The target is a YCII-related domain-containing protein from Lichenibacterium, possibly a single domain of it.

Target sequence: MERGGWKFWCRRQERLLCYIVATDDCAEAEKGLRNHDPFAEVLDVERVPDKVFALLDMKPGQVTGWSTMSW

Starting nanobody (VHH), numbered sequentially along the chain: QVQLQESGGGTVQPGGSLKLSCSAAPELAALANAMGWFRQAPGQEREFVAGILAFGGRTYYADSVKGRFTISRDNAMNAVYLQMNSVKAEDTAVYYCAAEVRGFGSRSPEDYDYWGQGTQVTVSS

The two are predicted to dock like this:
Amino acid sequence: MERGGWKFWCRRQERLLCYIVATDDCAEAEKGLRNHDPFAEVLDVERVPDKVFALLDMKPGQVTGWSTMSW
Amino acid sequence: QVQLQESGGGTVQPGGSLKLSCSAAPELAALANAMGWFRQAPGQEREFVAGILAFGGRTYYADSVKGRFTISRDNAMNAVYLQMNSVKAEDTAVYYCAAEVRGFGSRSPEDYDYWGQGTQVTVSS
Repeated sequence: MERGGWKFWCRRQERLLCYIVATDDCAEAEKGLRNHDPFAEVLDVERVPDKVFALLDMKPGQVTGWSTMSW
Repeated sequence: QVQLQESGGGTVQPGGSLKLSCSAAPELAALANAMGWFRQAPGQEREFVAGILAFGGRTYYADSVKGRFTISRDNAMNAVYLQMNSVKAEDTAVYYCAAEVRGFGSRSPEDYDYWGQGTQVTVSS
């Protein structure tokens, strides 16, 4: 029963991407991710505790991420 | 407050072995894309020793420790370990655990966002 968010590992072409979504419900988090980056292919999904959002200075519902130059 | 905590340092004879541990706060363990070990001898710059990626679990090593040191991770314990075998005098240093949040396996200390306090390893006869 932990409040939190979700970490999505994604691929877009040759790039590895990592997204953090500050949304407790997984289906809503995935919807937020798809609105943010509709072309990313989800490779894996991990639960993250809400304390991650403090480390990243995230607000509720926010999506943040970064990518490599290539895979 | 404390995000990374090293333990296991001490004195070891040349040729001996030592295992270092790094405990990460759950939120940092979840966020970090790489965890690594760095070391700093007196009067030297902090140098990369070993790292492990969160995605895929690939490990990578400085040439000076390849074949002698092994990095590993226990996700259930939010812990990363450095098994040091066949230690040499030049391995004497303060060893630091570090976490990389915005990257994918840098060997440069300036790319690591979180650091432990360090644990002393001394190789002496």

All structures and outcomes here are computed, and none has been measured in an experiment.

## Trial 1: E27D

How does the swap E27D in the binder's CDR1 compare with the reference, the best design so far and for now the starting nanobody?

Result: Predicted affinity is lower, and the reference stays. Glu27 rests against the target's helical Lys51, Val52 and Leu55, whereas the aspartate variant has no reliable pose. Aspartate keeps the charge but is one carbon shorter, so reach may matter here.

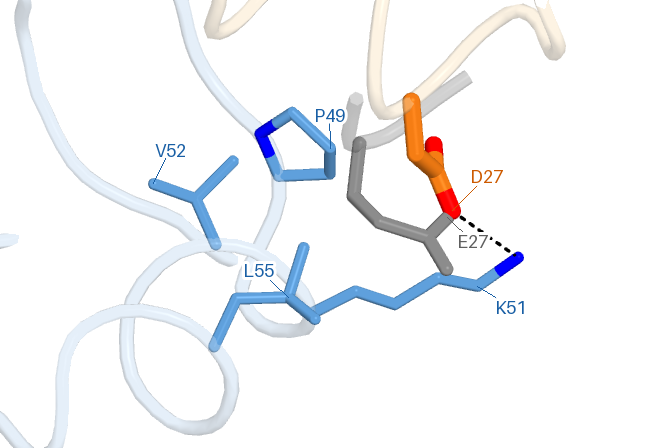
E27D near the target's Lys51, Val52 and Leu55, with the old side chain gray, the new one orange and target residues blue. Each close-up shows one of several predicted models, with close polar atoms joined by dashes; only those that persist from model to model count as bonds in the text.

## Trial 2: A30M

What happens when CDR1 takes a longer side chain through A30M?

Result: The variant is expected to be a weaker binder and is dropped. Ala30 touches the target's Val48 and hydrogen-bonds through its backbone to the target's Lys7. With methionine, no convincing placement emerges, perhaps because a backbone lying this close leaves little room.

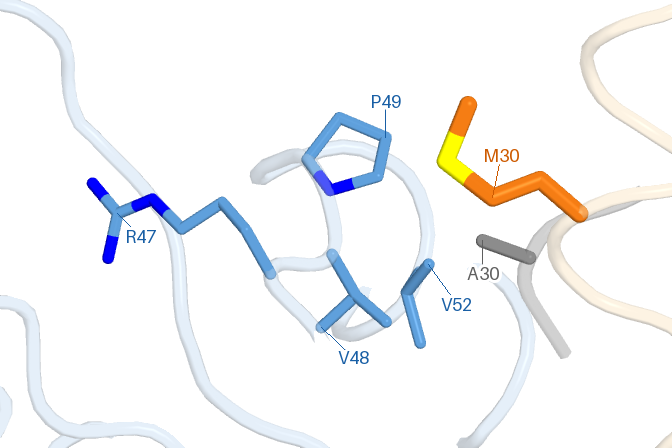
A30M beside the target's Arg47, Val48, Pro49 and Val52.

## Trial 3: L31E

What does a negative charge, L31E, do in CDR1?

Result: The modelled interface deteriorates sharply, so Leu31 stays. Its backbone bonds to the target's Lys7, and its side chain sits among the target's Ile20, Val52, Leu55 and Leu56. The glutamate variant cannot be placed with confidence; burying a charge among these hydrocarbon groups is probably costly.

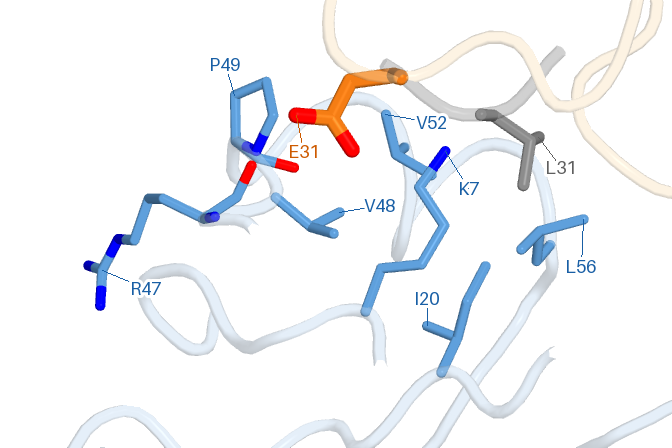
L31E with the target's Lys7, Ile20, Val52 and Leu56.

## Trial 4: L31G

And if L31G removes that side chain altogether?

Result: Predicted affinity is higher, and this becomes the reference. Gly31 gives up leucine's hydrophobic packing and only grazes the target's Lys7, Val52 and Leu55. Around it, the binder's Ala32 gains a backbone bond to Lys7, Ala30 meets Pro49 and Phe55 meets Asp44, while Glu27 leaves Leu55 and Val101 leaves Trp66. Glycine's small size and flexibility may let the loop settle more comfortably.

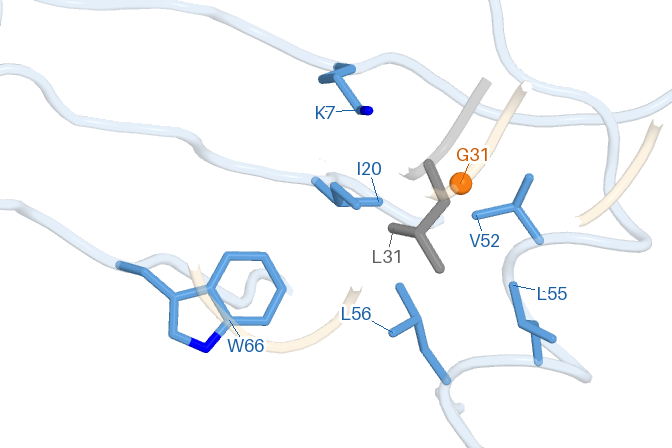
L31G with the target's Lys7, Ile20, Val52, Leu55 and Leu56.

## Trial 5: E27R

How does reversing a CDR1 charge with E27R fare?

Result: By the model, the variant is far less likely to bind, and it is set aside. Glu27 lies against the target's Lys51, while the arginine variant finds no dependable pose. Repulsion between the positive side chains is a plausible cause.

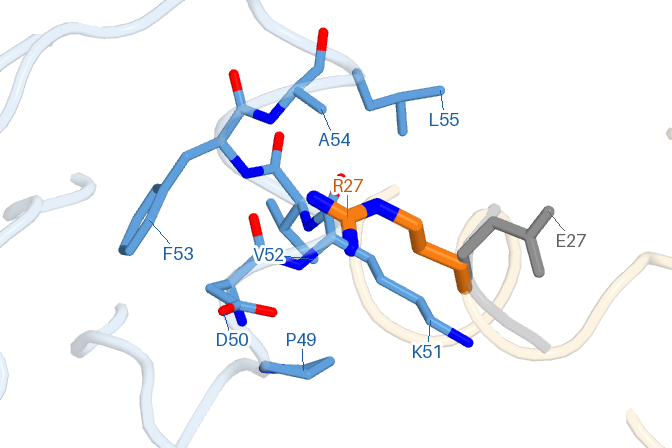
E27R, laid onto the earlier design's pose, near the target's Pro49, Lys51 and Val52.

## Trial 6: Y114M

What comes of replacing a CDR3 ring with a flexible chain in Y114M?

Result: The modelled interface improves, and Met114 joins Gly31 in the reference. Tyr114 presses on the target's Leu55, which methionine only brushes. The binder's backbone bonding to the target's Lys7 moves from Ala30 and Ala32 to Gly31; Ala30 also leaves Pro49, and Val101 reaches Val52. The benefit may come from this resettling, since position 114 itself makes less contact.

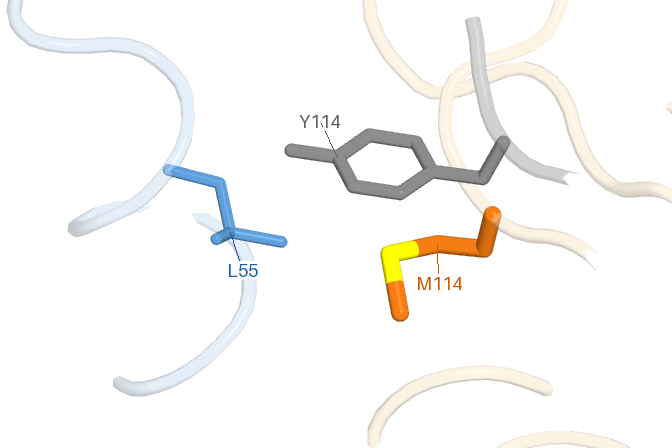
Y114M beside the target's Leu55.

## Trial 7: A32W

What is the effect of a large aromatic residue, A32W, in CDR1?

Result: Predicted affinity is much lower, and the swap is discarded. Ala32 scarcely meets the target's Lys7, whereas Trp32 bonds to it through the backbone. The binder's Ala30 does likewise, and Glu27 forms a salt bridge with Lys51. However, Gly31 loses its bond to Lys7, and Val101 leaves the target's Leu56. These exchanges do not clearly explain so large a drop.

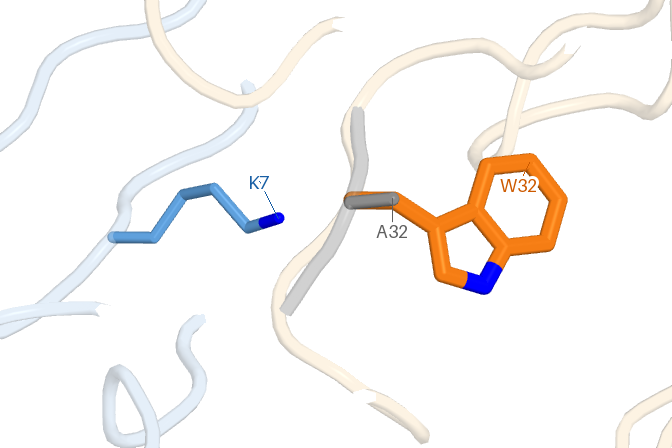
A32W beside the target's Lys7.

## Trial 8: F104L

How does the binder respond to F104L, a smaller hydrophobic residue in CDR3?

Result: It is expected to be a stronger binder, and the reference takes on Leu104. Phe104 covers the target's Trp9, Leu16, Leu17, Cys18, Trp66, Ser67 and Thr68, and leucine keeps all but Cys18. The binder's Ala54 now touches Trp9 and Asn33 no longer does, while Arg102 loses a backbone bond to Trp66. Leucine may fit this largely hydrophobic strand surface more easily than a rigid ring.

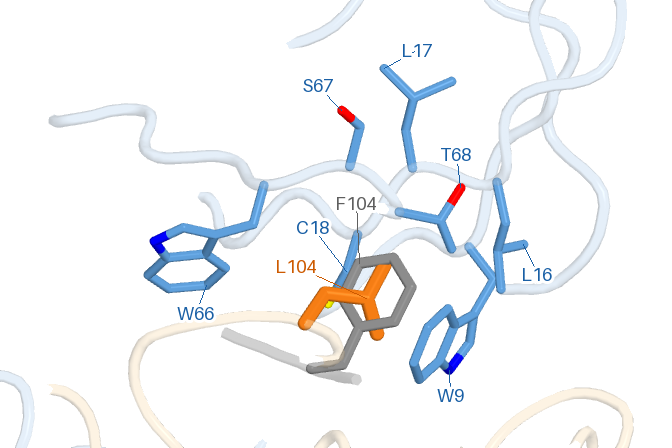
F104L among the target's Trp9, Leu16, Cys18 and Trp66.

## Trial 9: L104R

What if L104R puts a long, charged side chain at that position?

Result: The modelled interface deteriorates badly, so Leu104 stays. Leucine nestles against the target's Trp9, Leu16, Leu17 and Trp66, but with arginine the pose becomes uncertain. Its charged tip would probably have to shed water with little compensation from these neighbours.

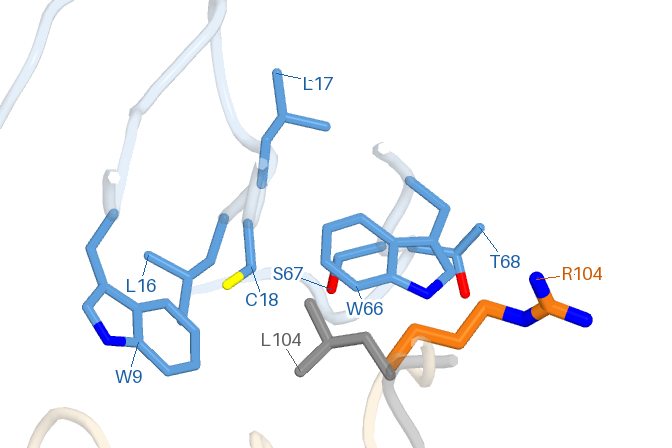
L104R among the target's Trp9, Leu16, Leu17 and Trp66.

## Trial 10: L28I

Does moving a side-chain branch with L28I matter in CDR1?

Result: Predicted affinity is about the same, and the reference keeps Leu28. Leucine and isoleucine both make only glancing contact with the target's Val52. A residue at the rim apparently tolerates a change of shape that preserves size and hydrophobicity.

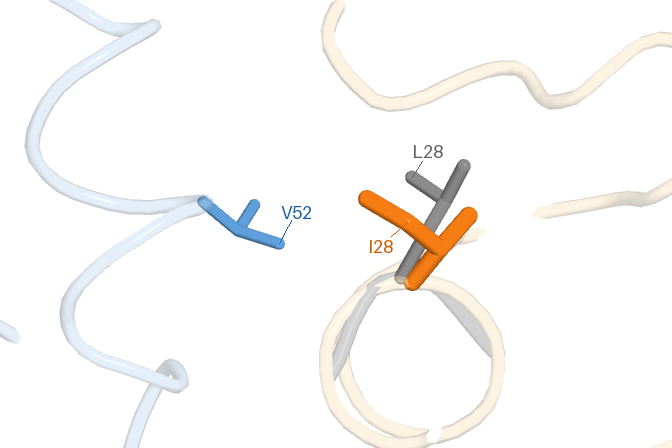
L28I beside the target's Val52.

## Trial 11: L28R

What about a positive charge at the same spot, L28R?

Result: The variant is expected to be a much weaker binder and is not kept. Leu28 skims the target's Val52, while Arg28 holds no lasting contact and the pose shifts. The binder's Glu27 comes away from Pro49 and Lys51, and Val101 from Val52. Position 28 may help shape the loop, which would let it matter despite its slight contact.

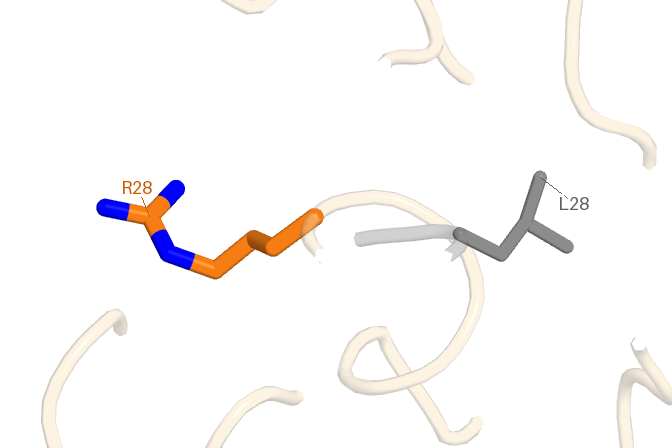
L28R, with the old binder laid onto the new pose and no target residue close enough to draw.

## Trial 12: F55L

How does trading a ring for leucine play out in CDR2, with F55L?

Result: Binding is less likely, by the model, and the binder retains Phe55. Its ring spans the target's Trp9, Leu16, Leu43 and Asp44, whereas leucine reaches only Trp9. A new hydrogen bond from the binder's Arg58 to the backbone of the target's Trp71 does not make up the difference. This patch seems to need the ring's breadth.

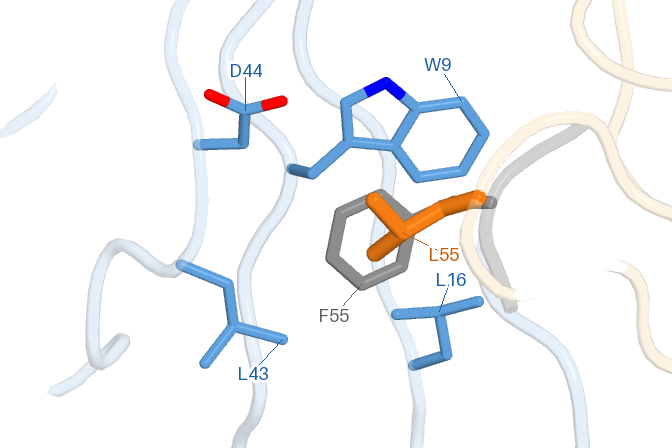
F55L with the target's Trp9, Leu16, Leu43 and Asp44.

## Trial 13: L104S

What does a small polar residue, L104S, do in CDR3?

Result: Predicted affinity falls steeply, leaving the reference unchanged. Leu104 bridges the target's Trp9 and Trp66 and their neighbours, while the serine variant yields no trustworthy pose. Serine is likely too short and too polar to cover this surface.

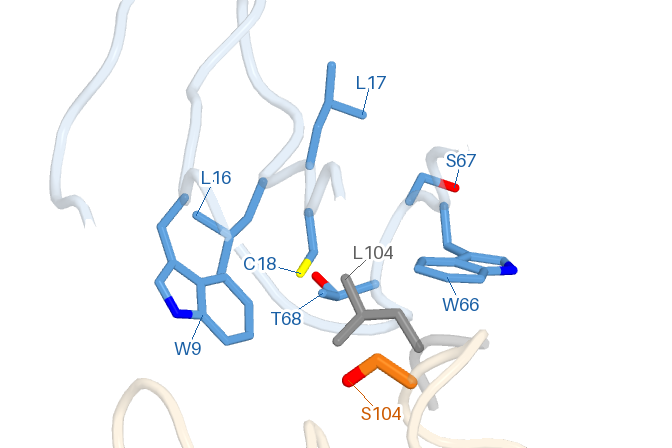
L104S among the target's Trp9, Leu16, Leu17 and Trp66.

## Trial 14: G103L

What follows when G103L adds a side chain next door in CDR3?

Result: The model makes binding much less likely, so Gly103 remains. Glycine lightly touches the target's Trp66, and with leucine there is no well-defined complex. The loop may need a backbone turn that glycine allows, or there may be no room beside the tryptophan.

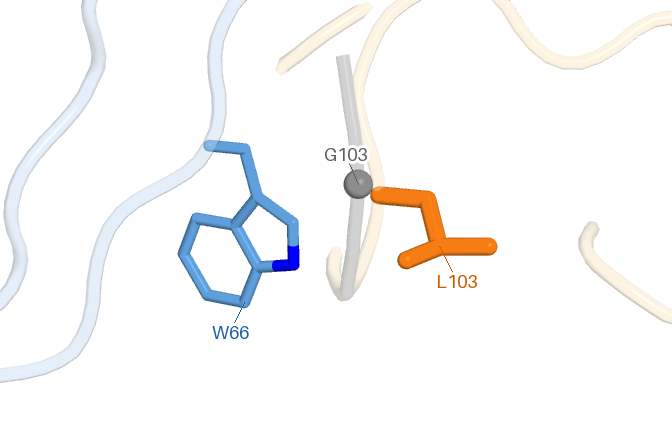
G103L beside the target's Trp66.

## Trial 15: G31L

With Met114 and Leu104 in place, how does G31L, a return to the original CDR1 residue, compare?

Result: The variant is expected to be a far weaker binder, and Gly31 stays. Like glycine, Leu31 bonds through its backbone to the target's Lys7, and it adds packing against Val52, Leu55 and Leu56. The binder's Ala30 and Ala32 gain backbone bonds to Lys7 and Arg102 to Trp66, though Val101 loses Val52. Leucine may crowd CDR3 away from the helix, but the richer contacts alone would not suggest this outcome.

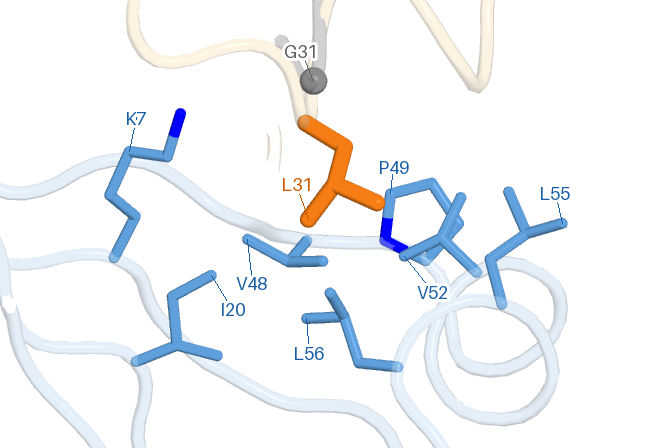
G31L with the target's Lys7, Val52, Leu55 and Leu56.

## Trial 16: E27V

How does a short, uncharged residue, E27V, perform in CDR1?

Result: The modelled interface deteriorates, and Glu27 is kept. Glutamate lies along the target's Pro49 and Lys51 and hydrogen-bonds to the Lys51 backbone; valine retains only Pro49. Together with the aspartate and arginine variants, this suggests that both length and an acidic tip count.

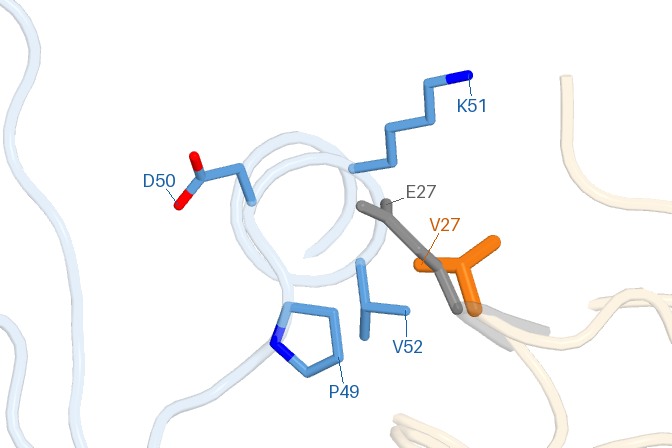
E27V near the target's Pro49, Asp50, Lys51 and Val52.

## Trial 17: L104T

What does the branched, partly polar threonine of L104T bring to CDR3?

Result: Predicted affinity is far lower, so the reference holds. Thr104 keeps the target's Trp9, Trp66 and Thr68 and picks up Cys18, but loses leucine's contacts with Leu16, Leu17 and Ser67. The binder's Asn33 replaces Ala54 against Trp9. As with serine, the side chain seems to lack hydrophobic reach.

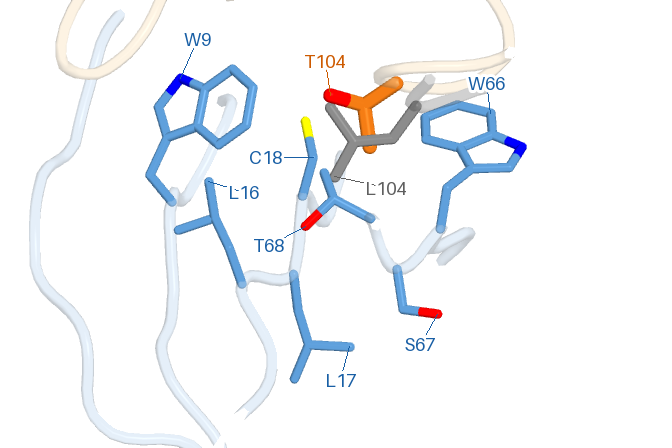
L104T among the target's Trp9, Leu16, Leu17, Cys18 and Trp66.

## Trial 18: N33D

What happens when N33D turns a CDR1 amide into an acid?

Result: This design is much less likely to bind, by the model, and Asn33 stays. Asparagine hydrogen-bonds to the target's Lys7, but the aspartate variant has no credible pose. Although an acid might seem to suit lysine, a charge could be poorly hydrated near the target's Trp9 and Trp66, and aspartate lacks the amide's hydrogen-bond donor.

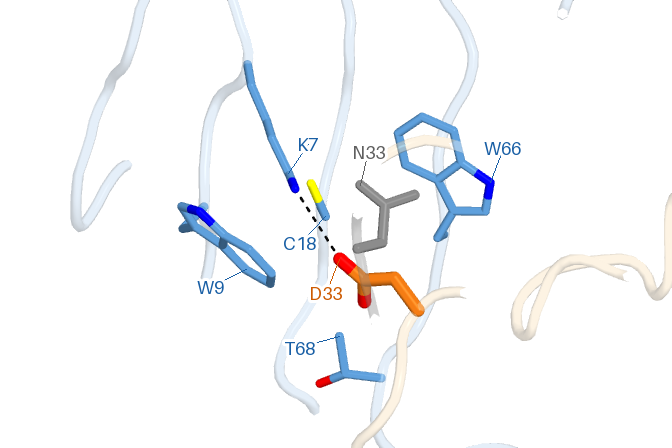
N33D with the target's Lys7, Trp9, Cys18 and Trp66.

## Trial 19: A54V

What does a little more bulk, A54V, do in CDR2?

Result: The modelled interface is essentially as good as before, and the reference keeps Ala54. That alanine rests on the target's Trp9, while valine makes no consistent target contact and the binder's Ala32 gains a backbone bond to Lys7. The alanine contact may be minor, or its loss may be offset.

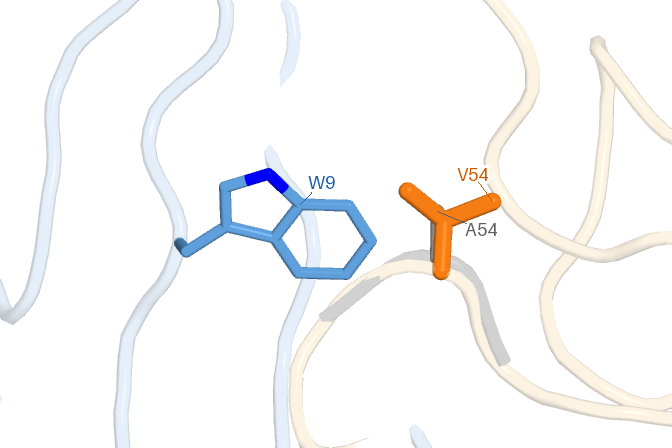
A54V beside the target's Trp9.

## What the target wants from a binder

The best design overall carries L31G, Y114M and F104L. Its modelled interface is confident, and its predicted affinity is far higher than that of the starting nanobody.

Final sequence: QVQLQESGGGTVQPGGSLKLSCSAAPELAAGANAMGWFRQAPGQEREFVAGILAFGGRTYYADSVKGRFTISRDNAMNAVYLQMNSVKAEDTAVYYCAAEVRGLGSRSPEDYDMWGQGTQVTVSS

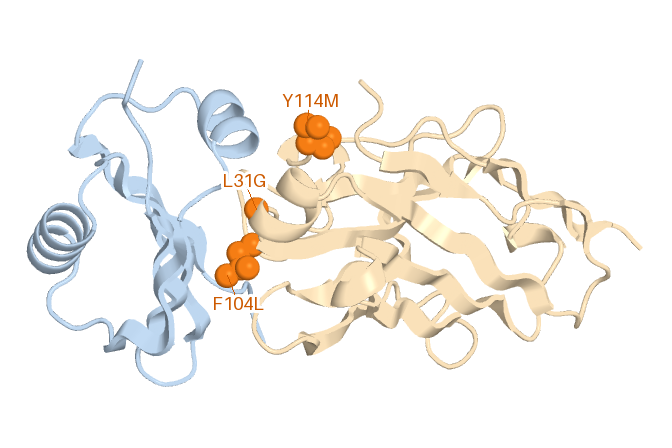
The whole final complex, with the target pale blue, the binder pale orange and side chains that differ from the start as orange spheres.

On the target's strands around Trp9, Leu16 and Trp66, the predictions favor hydrophobic side chains of well-matched size. Binder position 104 does best with leucine, ahead of phenylalanine, while arginine, serine and threonine fare very poorly. Position 55 prefers phenylalanine to leucine, its ring extending to the target's Leu43 and Asp44.

At the target's Lys7, they favor a compact CDR1: the backbone of Gly31 and a neutral Asn33 supply hydrogen bonds, flanked by small alanines at 30 and 32.

Along the target's helix, they favor the long, acidic Glu27 by Lys51 and methionine over tyrosine at 114 by Leu55. The binder's Val101 packs against Val52 and Leu56, and Arg102 bonds to the backbone of Leu55 and Leu56, though neither binder position is varied.

The changes to avoid, by the model, are added bulk at binder positions 30, 31, 32 and 103, positive charge at 27, 28 and 104, and negative charge at 31 and 33. Modest hydrophobic swaps at 28 and 54 make little predicted difference.